Biochemist: What surface does the binder cover, and what are the sequences?

Structural biologist: It covers a patch of loops and strands, with a little helix, on L-dopachrome isomerase from Rodentibacter genomosp. 2.

Target: MAFISVKTTAPMTAEVETLLKKQIGQAMSLIGQSEAYLMLILEGNQSLYLRGEKQPAALINANIFGNPQHFGYTDFAQRLTQIMNEILNIPPQNSYIQFNDIQSWAVAGNLIE

Starting 63-residue minibinder: QRRRSKWVRMAALEARLAGNDPEIARDVLELFLQRANNDAFGYSEDEKEEIRELAEELRRRLQ

Folding the sequences together gives this model.
């Protein structure tokens, strides 16, 4: 189960949102996760400063419940970086990804810890 | 009564939330087989066996 947040300088039009949602959702299988249990937030037009400069950039927070061995994280990081580059024109060196191992998760009133 | 591992309880919840949607149930079935048959996930043999049982339950829903 996962919560992924994307913050980027890029504009977030309805067409861009549709492409990002689709490709990020399809990429979830790389980490042994399903889009069916993904919550995705997309935030465009952010005031991001990278290395002291306002430039095209993206920050991705991947909050993952159920992958403590980090299966597929390298492939997933590469795919997310590619998605940011191809859809949003973010240079690969300007995409940062944080992976968080979530210890406790609740869905439909059911705590799993 | 035995305590189920956190990962087996997560899989059981995922299987329940899939309901009768055949597209979701098929995706979750493939996901469970990946978890149970790939040592890189780091699951115990008991956890893998329990996940395979959940996968068989999903397979029966799809018949």
């Amino acid at each position: 189960m996962a919560f992924i947040s994307v913050k980027t300088t890029a504009p977030m039009t309805a067409e861009v949102e549709t492409l990002l949602k689709k490709q990020i959702g399809q990429a979830m299988s790389l980490i042994g996760q399903s889009e069916a249990y993904l919550m995705l937030i997309l935030e465009g037009n952010q005031s991001l400063y990278l290395r002291g400069e306002k430039q095209p950039a993206a920050l991705i927070n991947a909050n993952i419940f159920g992958n403590p061995q980090h299966f597929g994280y390298t492939d997933f990081a590469q795919r997310l970086t590619q998605i940011m580059n191809e859809i949003l024109n973010i240079p690969p060196q300007n995409s940062y990804i944080q992976f968080n191992d979530i210890q406790s998760w609740a869905v439909a009133g059911n705590l799993i810890e | 009564q035995r305590r189920r591992s956190k990962w087996v309880r997560m899989a059981a919840l995922e299987a329940r939330l899939a309901g009768n949607d055949p597209e979701i149930a098929r995706d979750v079935l493939e996901l469970f087989l990946q978890r149970a048959n790939n040592d890189a996930f780091g699951y115990s043999e008991d956890e893998k066996e329990e996940i395979r049982e959940l996968a068989e339950e999903l397979r029966r829903r799809l018949q």

The binder meets it with two helices and the loop after them. All structures and binding effects here are computed estimates that experiments would have to confirm.

Biochemist: Does Ile24→Tyr in the binder hurt or help?

Structural biologist: It hurts predicted binding. Ile24, in helix 2, only grazes target Ala36 and Tyr37. With tyrosine, no reliable complex emerges, which such slight contacts don't explain.

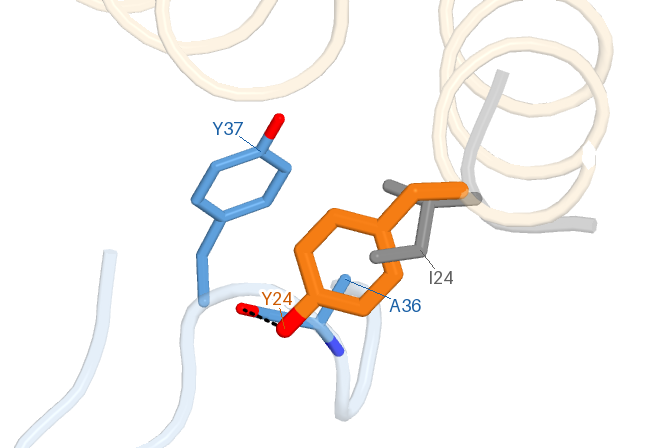
Ile24→Tyr near target Ala36 and Tyr37, with the old side chain gray, the new orange and target residues blue. Only one of the repeated predictions is pictured each time, with dashes for its possible hydrogen bonds; the description keeps to bonds found in a majority of the models.

Biochemist: Does Glu14→Asp do anything?

Structural biologist: Yes, it weakens modelled binding. Glu14, in helix 1, rests against target Tyr37 and hydrogen-bonds to it through its own backbone. Aspartate leaves the placement uncertain; it keeps the charge, so reach may matter.

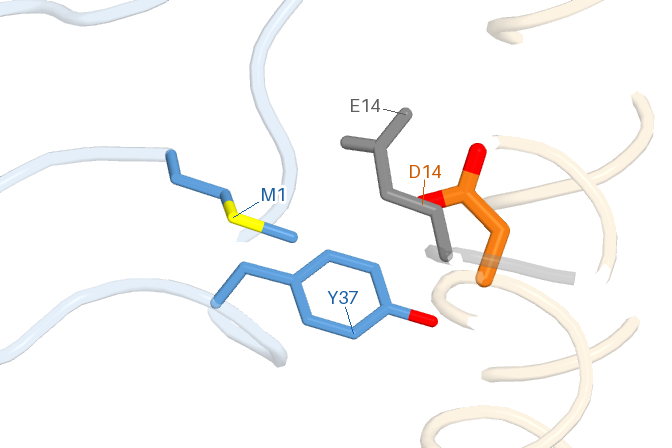
Glu14→Asp overlaid on the earlier pose, with target Met1 and Tyr37.

Biochemist: Can I order Met10→Gln with Leu31→Ala without losing binding?

Structural biologist: Yes, predicted binding holds about steady. In helix 1, Met10 lies against target Phe65 and Gly66; glutamine hydrogen-bonds to Phe65's backbone and touches Ile112. In helix 2, Leu31 covers target Gly32 to Ser34, alanine only Gln33. Gains and losses may cancel, and neither substitution is kept.

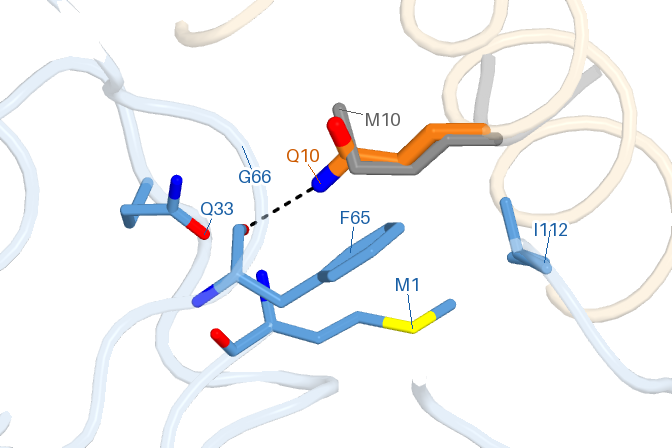
Met10→Gln, with target Met1, Phe65, Gly66 and Ile112.

Biochemist: If the working design acquires Leu17→Arg, which way does binding move?

Structural biologist: Downward, the model suggests. Leu17, in helix 1, sits against target Tyr37 and Val107. Arginine gives no dependable pose, perhaps because charge suits those hydrophobic neighbours poorly.

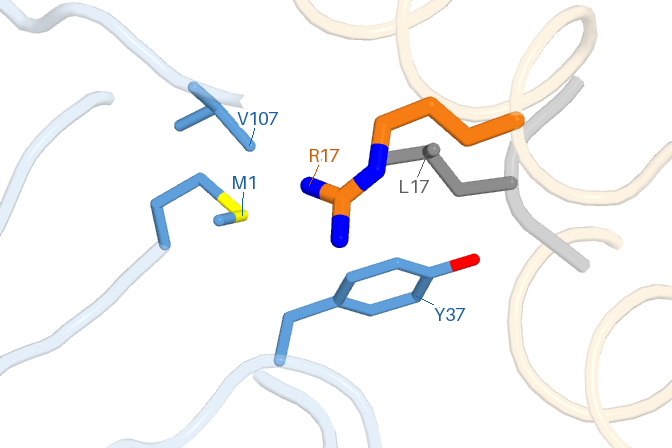
Leu17→Arg, with target Tyr37 and Val107.

Biochemist: So if I introduce Arg35→Glu and Asn38→Phe, does binding go down?

Structural biologist: Yes, a drop is predicted. Arg35, in helix 2, hydrogen-bonds to target Gly32's backbone, and loop residue Asn38 touches target Phe71. The variant has no clear placement. Glutamate cannot donate that bond, though phenylalanine's bulk could also be responsible.

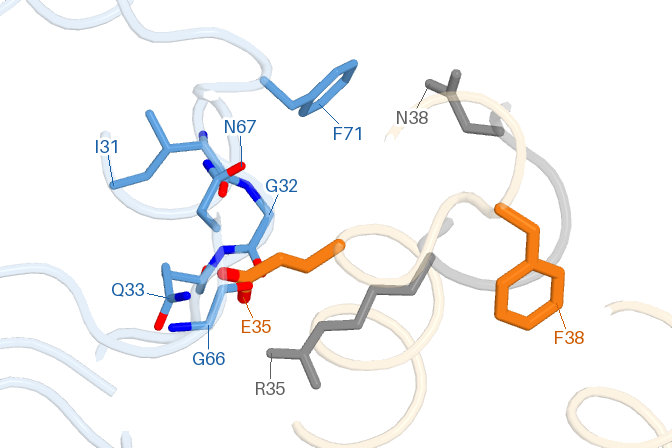
Arg35→Glu and Asn38→Phe overlaid on the earlier pose, with target Gly32 and Phe71.

Biochemist: Do Glu14→Met and Arg16→Ser hurt or help?

Structural biologist: They hurt in the prediction, leaving the complex uncertain. Glu14 lies against target Tyr37 while nearby Arg16 merely brushes target Asn110, so I suspect position 14, without being able to separate them.

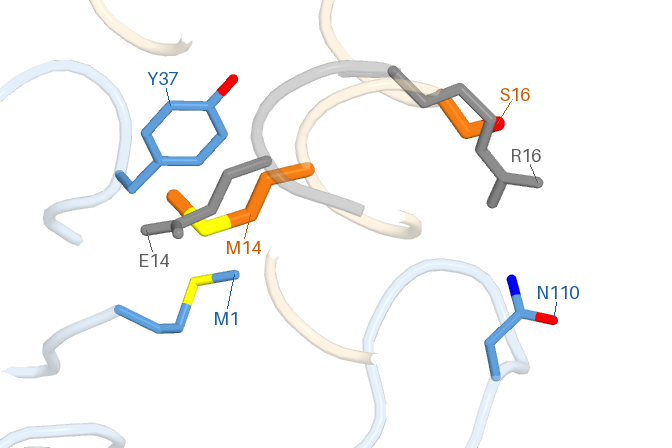
Glu14→Met and Arg16→Ser, with target Met1, Tyr37 and Asn110.

Biochemist: Does Leu13→Lys with Glu14→Arg change anything?

Structural biologist: Yes, computed binding weakens, with no trustworthy pose. Leu13, in helix 1, nestles among target Met1, Asn110 and Ile112. Lysine brings charge to that largely hydrophobic spot, while arginine reverses the charge beside target Tyr37. Either could be costly.

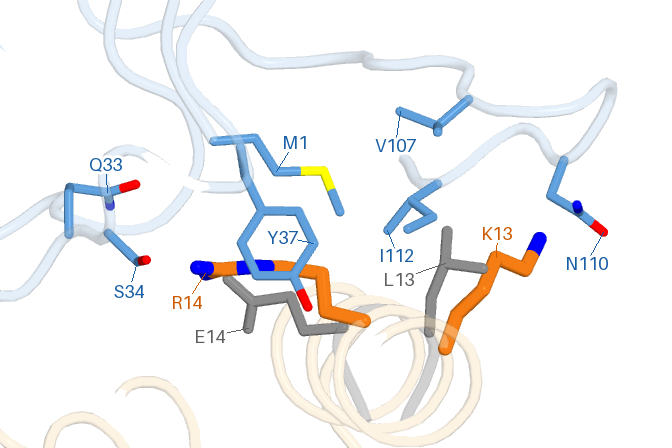
Leu13→Lys and Glu14→Arg overlaid on the earlier pose, with target Met1, Tyr37, Asn110 and Ile112.

Biochemist: Can I safely order Leu13→Phe?

Structural biologist: No, binding is expected to drop. Phenylalanine stays hydrophobic, yet no convincing complex forms. The space by target Met1, Asn110 and Ile112 may fit leucine better than a rigid ring.

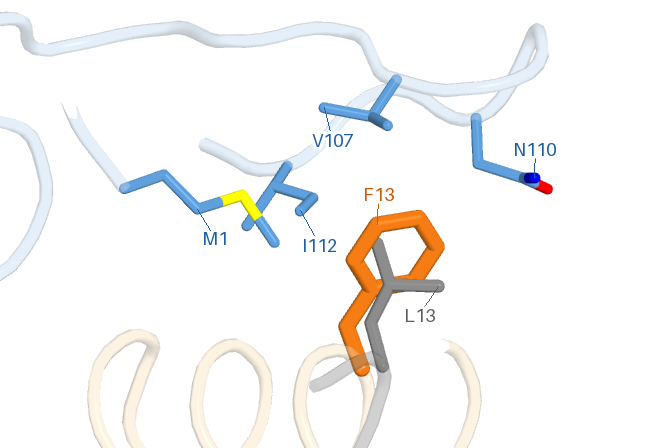
Leu13→Phe, with target Met1, Val107, Asn110 and Ile112.

Biochemist: Suppose the working design takes Lys6→Leu and Arg16→Glu. Which direction?

Structural biologist: Downward, by prediction, and the placement becomes unreliable. Lys6, in helix 1, hydrogen-bonds to target Gln103's backbone and lies against Glu113. Leucine offers neither a donor nor a complementary charge, but the charge reversal near target Asn110 may contribute.

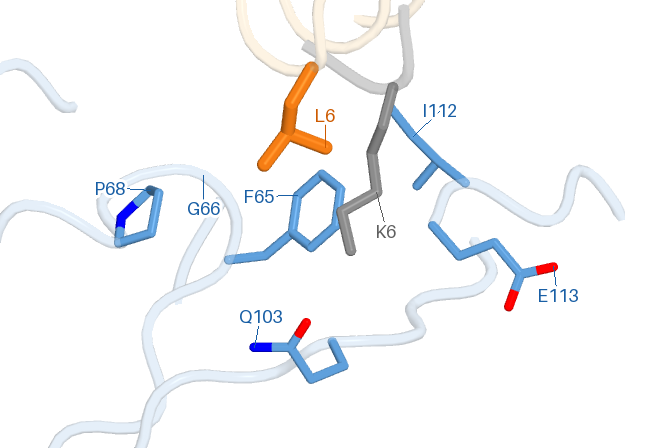
Lys6→Leu, with target Gln103 and Glu113.

Biochemist: If I introduce Ala40→Gly, does binding fall?

Structural biologist: No, predicted binding rises, and this becomes the working design. Ala40, in the loop, presses on target Phe71; glycine only skims it and Gln69. Binder Phe41 gains contact with target Asn67, and binder Gln34 bonds to target Ser29's backbone. Flexibility may let the loop settle, though both contacts also appear in round three without a gain.

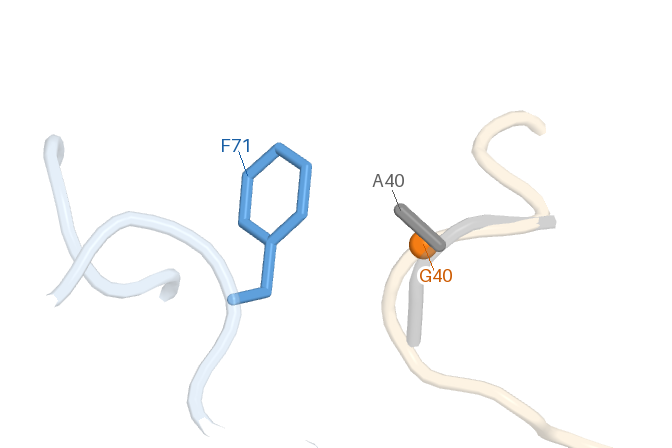
Ala40→Gly, with target Phe71.

Biochemist: Do Trp7→Tyr and Leu31→Ala hurt or help?

Structural biologist: They help in the model, and both are kept. In helix 1, Trp7 covers target Phe65, Gly66 and Pro68; tyrosine keeps the last two. Ala31 retains target Gln33 but not Gly32. Binder Met10 trades target Gly66 for Trp105 and Ile112, so the smaller side chains may let the helices reseat. Neither earns the credit alone.

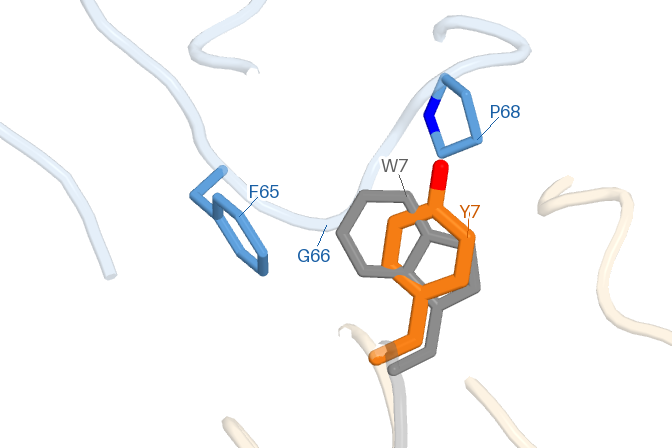
Trp7→Tyr, with target Phe65, Gly66 and Pro68.

Biochemist: Does Ile24→Tyr do anything on this background?

Structural biologist: Yes, it greatly strengthens predicted binding and is kept. Both side chains touch target Ala36, but the surrounding hydrogen bonds change. Binder Glu14 now bonds to target Met1's backbone and binder Arg35 to target Tyr37, replacing bonds from binder Glu14 and Ala18 to Tyr37 and from binder Arg16 to target Asn110. Given round one, tyrosine's benefit apparently depends on the substitutions kept since.

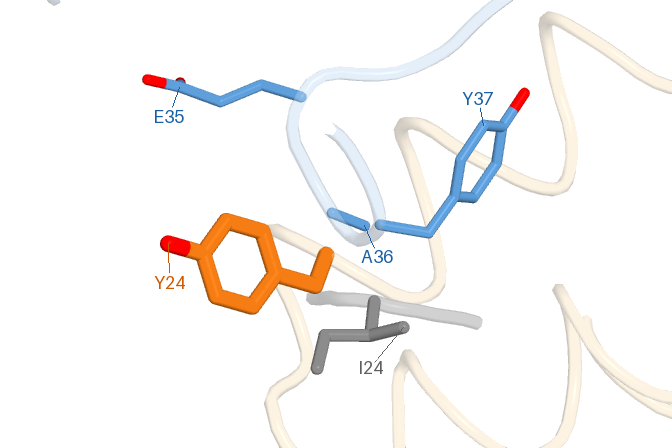
Ile24→Tyr, with target Glu35, Ala36 and Tyr37.

Biochemist: Can I order Met10→Val without worry?

Structural biologist: No, predicted binding falls sharply. Met10 now reaches target Met1, Phe65, Trp105 and Ile112, whereas valine yields no credible pose. Since glutamine was tolerated in an earlier pair, length and flexibility may matter more than hydrophobicity alone.

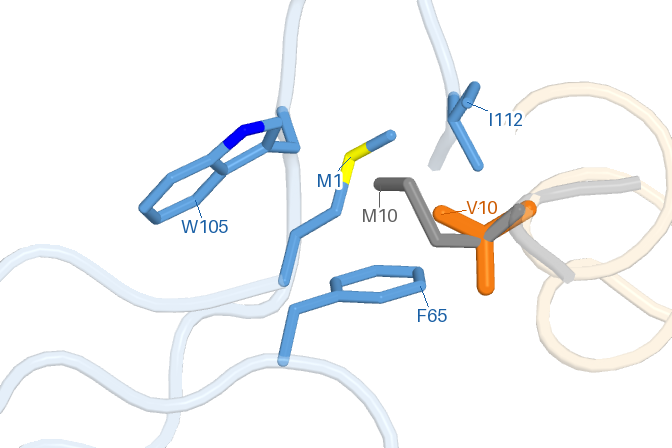
Met10→Val, with target Met1, Phe65, Trp105 and Ile112.

Biochemist: Where would Asp27→Ser with Gln34→Ile move binding?

Structural biologist: Upward, in the calculation, and both helix 2 substitutions are kept. Serine preserves Asp27's hydrogen bond to target Ser34 without the charge. Isoleucine gives up Gln34's bond to target Ser29's backbone but lies against Ser29, Gly32 and Phe71. Less charge or more hydrophobic contact could explain the gain.

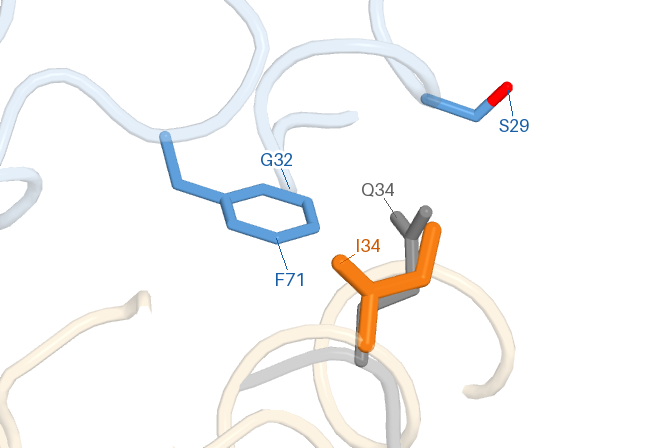
Gln34→Ile, with target Ser29, Gly32 and Phe71.

Biochemist: So if I introduce Tyr24→Val and Ser27→Asp, does binding go down?

Structural biologist: Yes, modelled binding drops. Valine still touches target Ala36 and adds Tyr37, but the bonds from binder Glu14 to target Met1 and binder Arg35 to target Tyr37 vanish. Aspartate loses serine's bond to target Ser34 and sits near target Glu35, where like charges may repel.

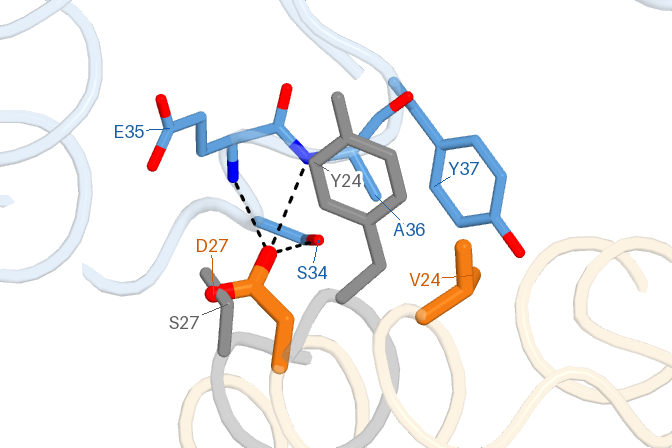
Tyr24→Val and Ser27→Asp, with target Ser34, Glu35, Ala36 and Tyr37.

Biochemist: Do Arg9→Leu and Leu17→Ala hurt or help?

Structural biologist: They hurt predicted binding badly. Arg9, in helix 1, bonds to target Leu111's backbone and rests on Ile112; leucine makes no lasting contact. Ala17 still touches target Tyr37, with less surface than leucine. Binder Met10 loses target Trp105 and Ile112, and binder Glu14 its bond to target Met1, suggesting the helix loosens.

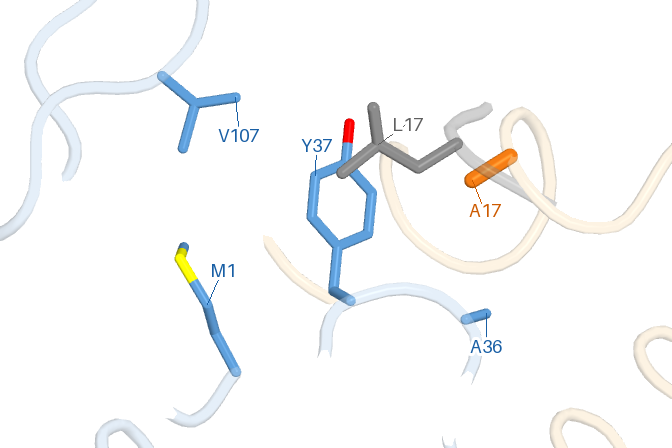
Leu17→Ala, with target Met1, Ala36, Tyr37 and Val107.

Biochemist: Does Lys6→Tyr with Glu14→Leu do anything?

Structural biologist: Yes, it greatly weakens computed binding, and the pose is uncertain. Lys6 lies against target Phe65 and Glu113, while Glu14 touches target Tyr37 and bonds to Met1's backbone. Tyrosine removes a complementary charge and leucine cannot make that bond, so either may be responsible.

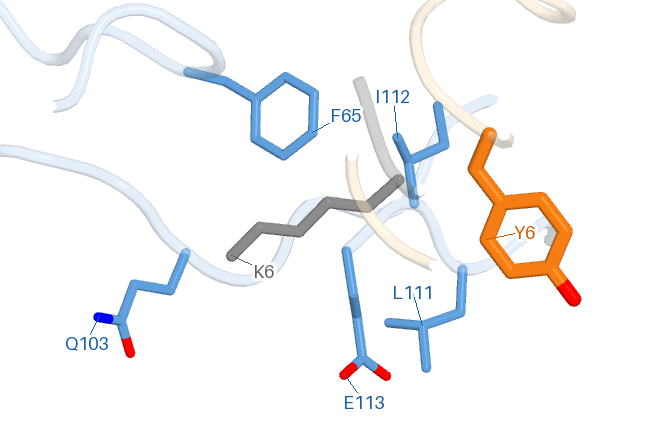
Lys6→Tyr, with target Phe65, Gln103 and Glu113.

Biochemist: Which design comes out best?

Structural biologist: The one from round fourteen, carrying Trp7→Tyr, Ile24→Tyr, Asp27→Ser, Leu31→Ala, Gln34→Ile and Ala40→Gly. It is predicted to bind far better than the start, with a confidently modelled interface.

Final sequence: QRRRSKYVRMAALEARLAGNDPEYARSVLEAFLIRANNDGFGYSEDEKEEIRELAEELRRRLQ

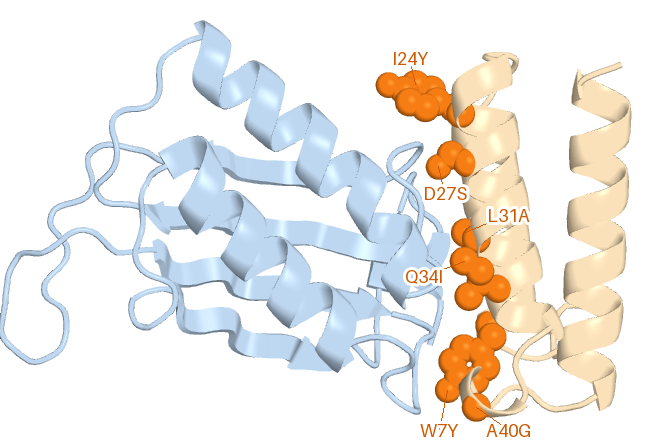
The final complex, target pale blue and binder pale orange, with side chains that differ from the start as orange spheres.

Biochemist: What does this target want from a binder?

Structural biologist: In helix 1, the predictions favor long, flexible Met10 against target Phe65 and Trp105, leucines at 13 and 17 by target Val107 and Tyr37, and Glu14 reaching target Met1. Lys6 and Arg9 supply positive side chains near the target's C-terminus, and Tyr7 covers target Pro68, though these three were changed only in pairs.

In helix 2, they favor Tyr24 by target Ala36, on the right background, and Arg35 bonding to target Gly32 and Tyr37. Small Ser27 and Ala31 and hydrophobic Ile34 also have support from paired substitutions. In the loop, they favor flexible Gly40, with Asn38 and Phe41 against target Phe71.

They argue against shortening positions 10 or 14, a ring at 13 and positive charge at 17, and, less certainly, against negative charge at 27 beside target Glu35.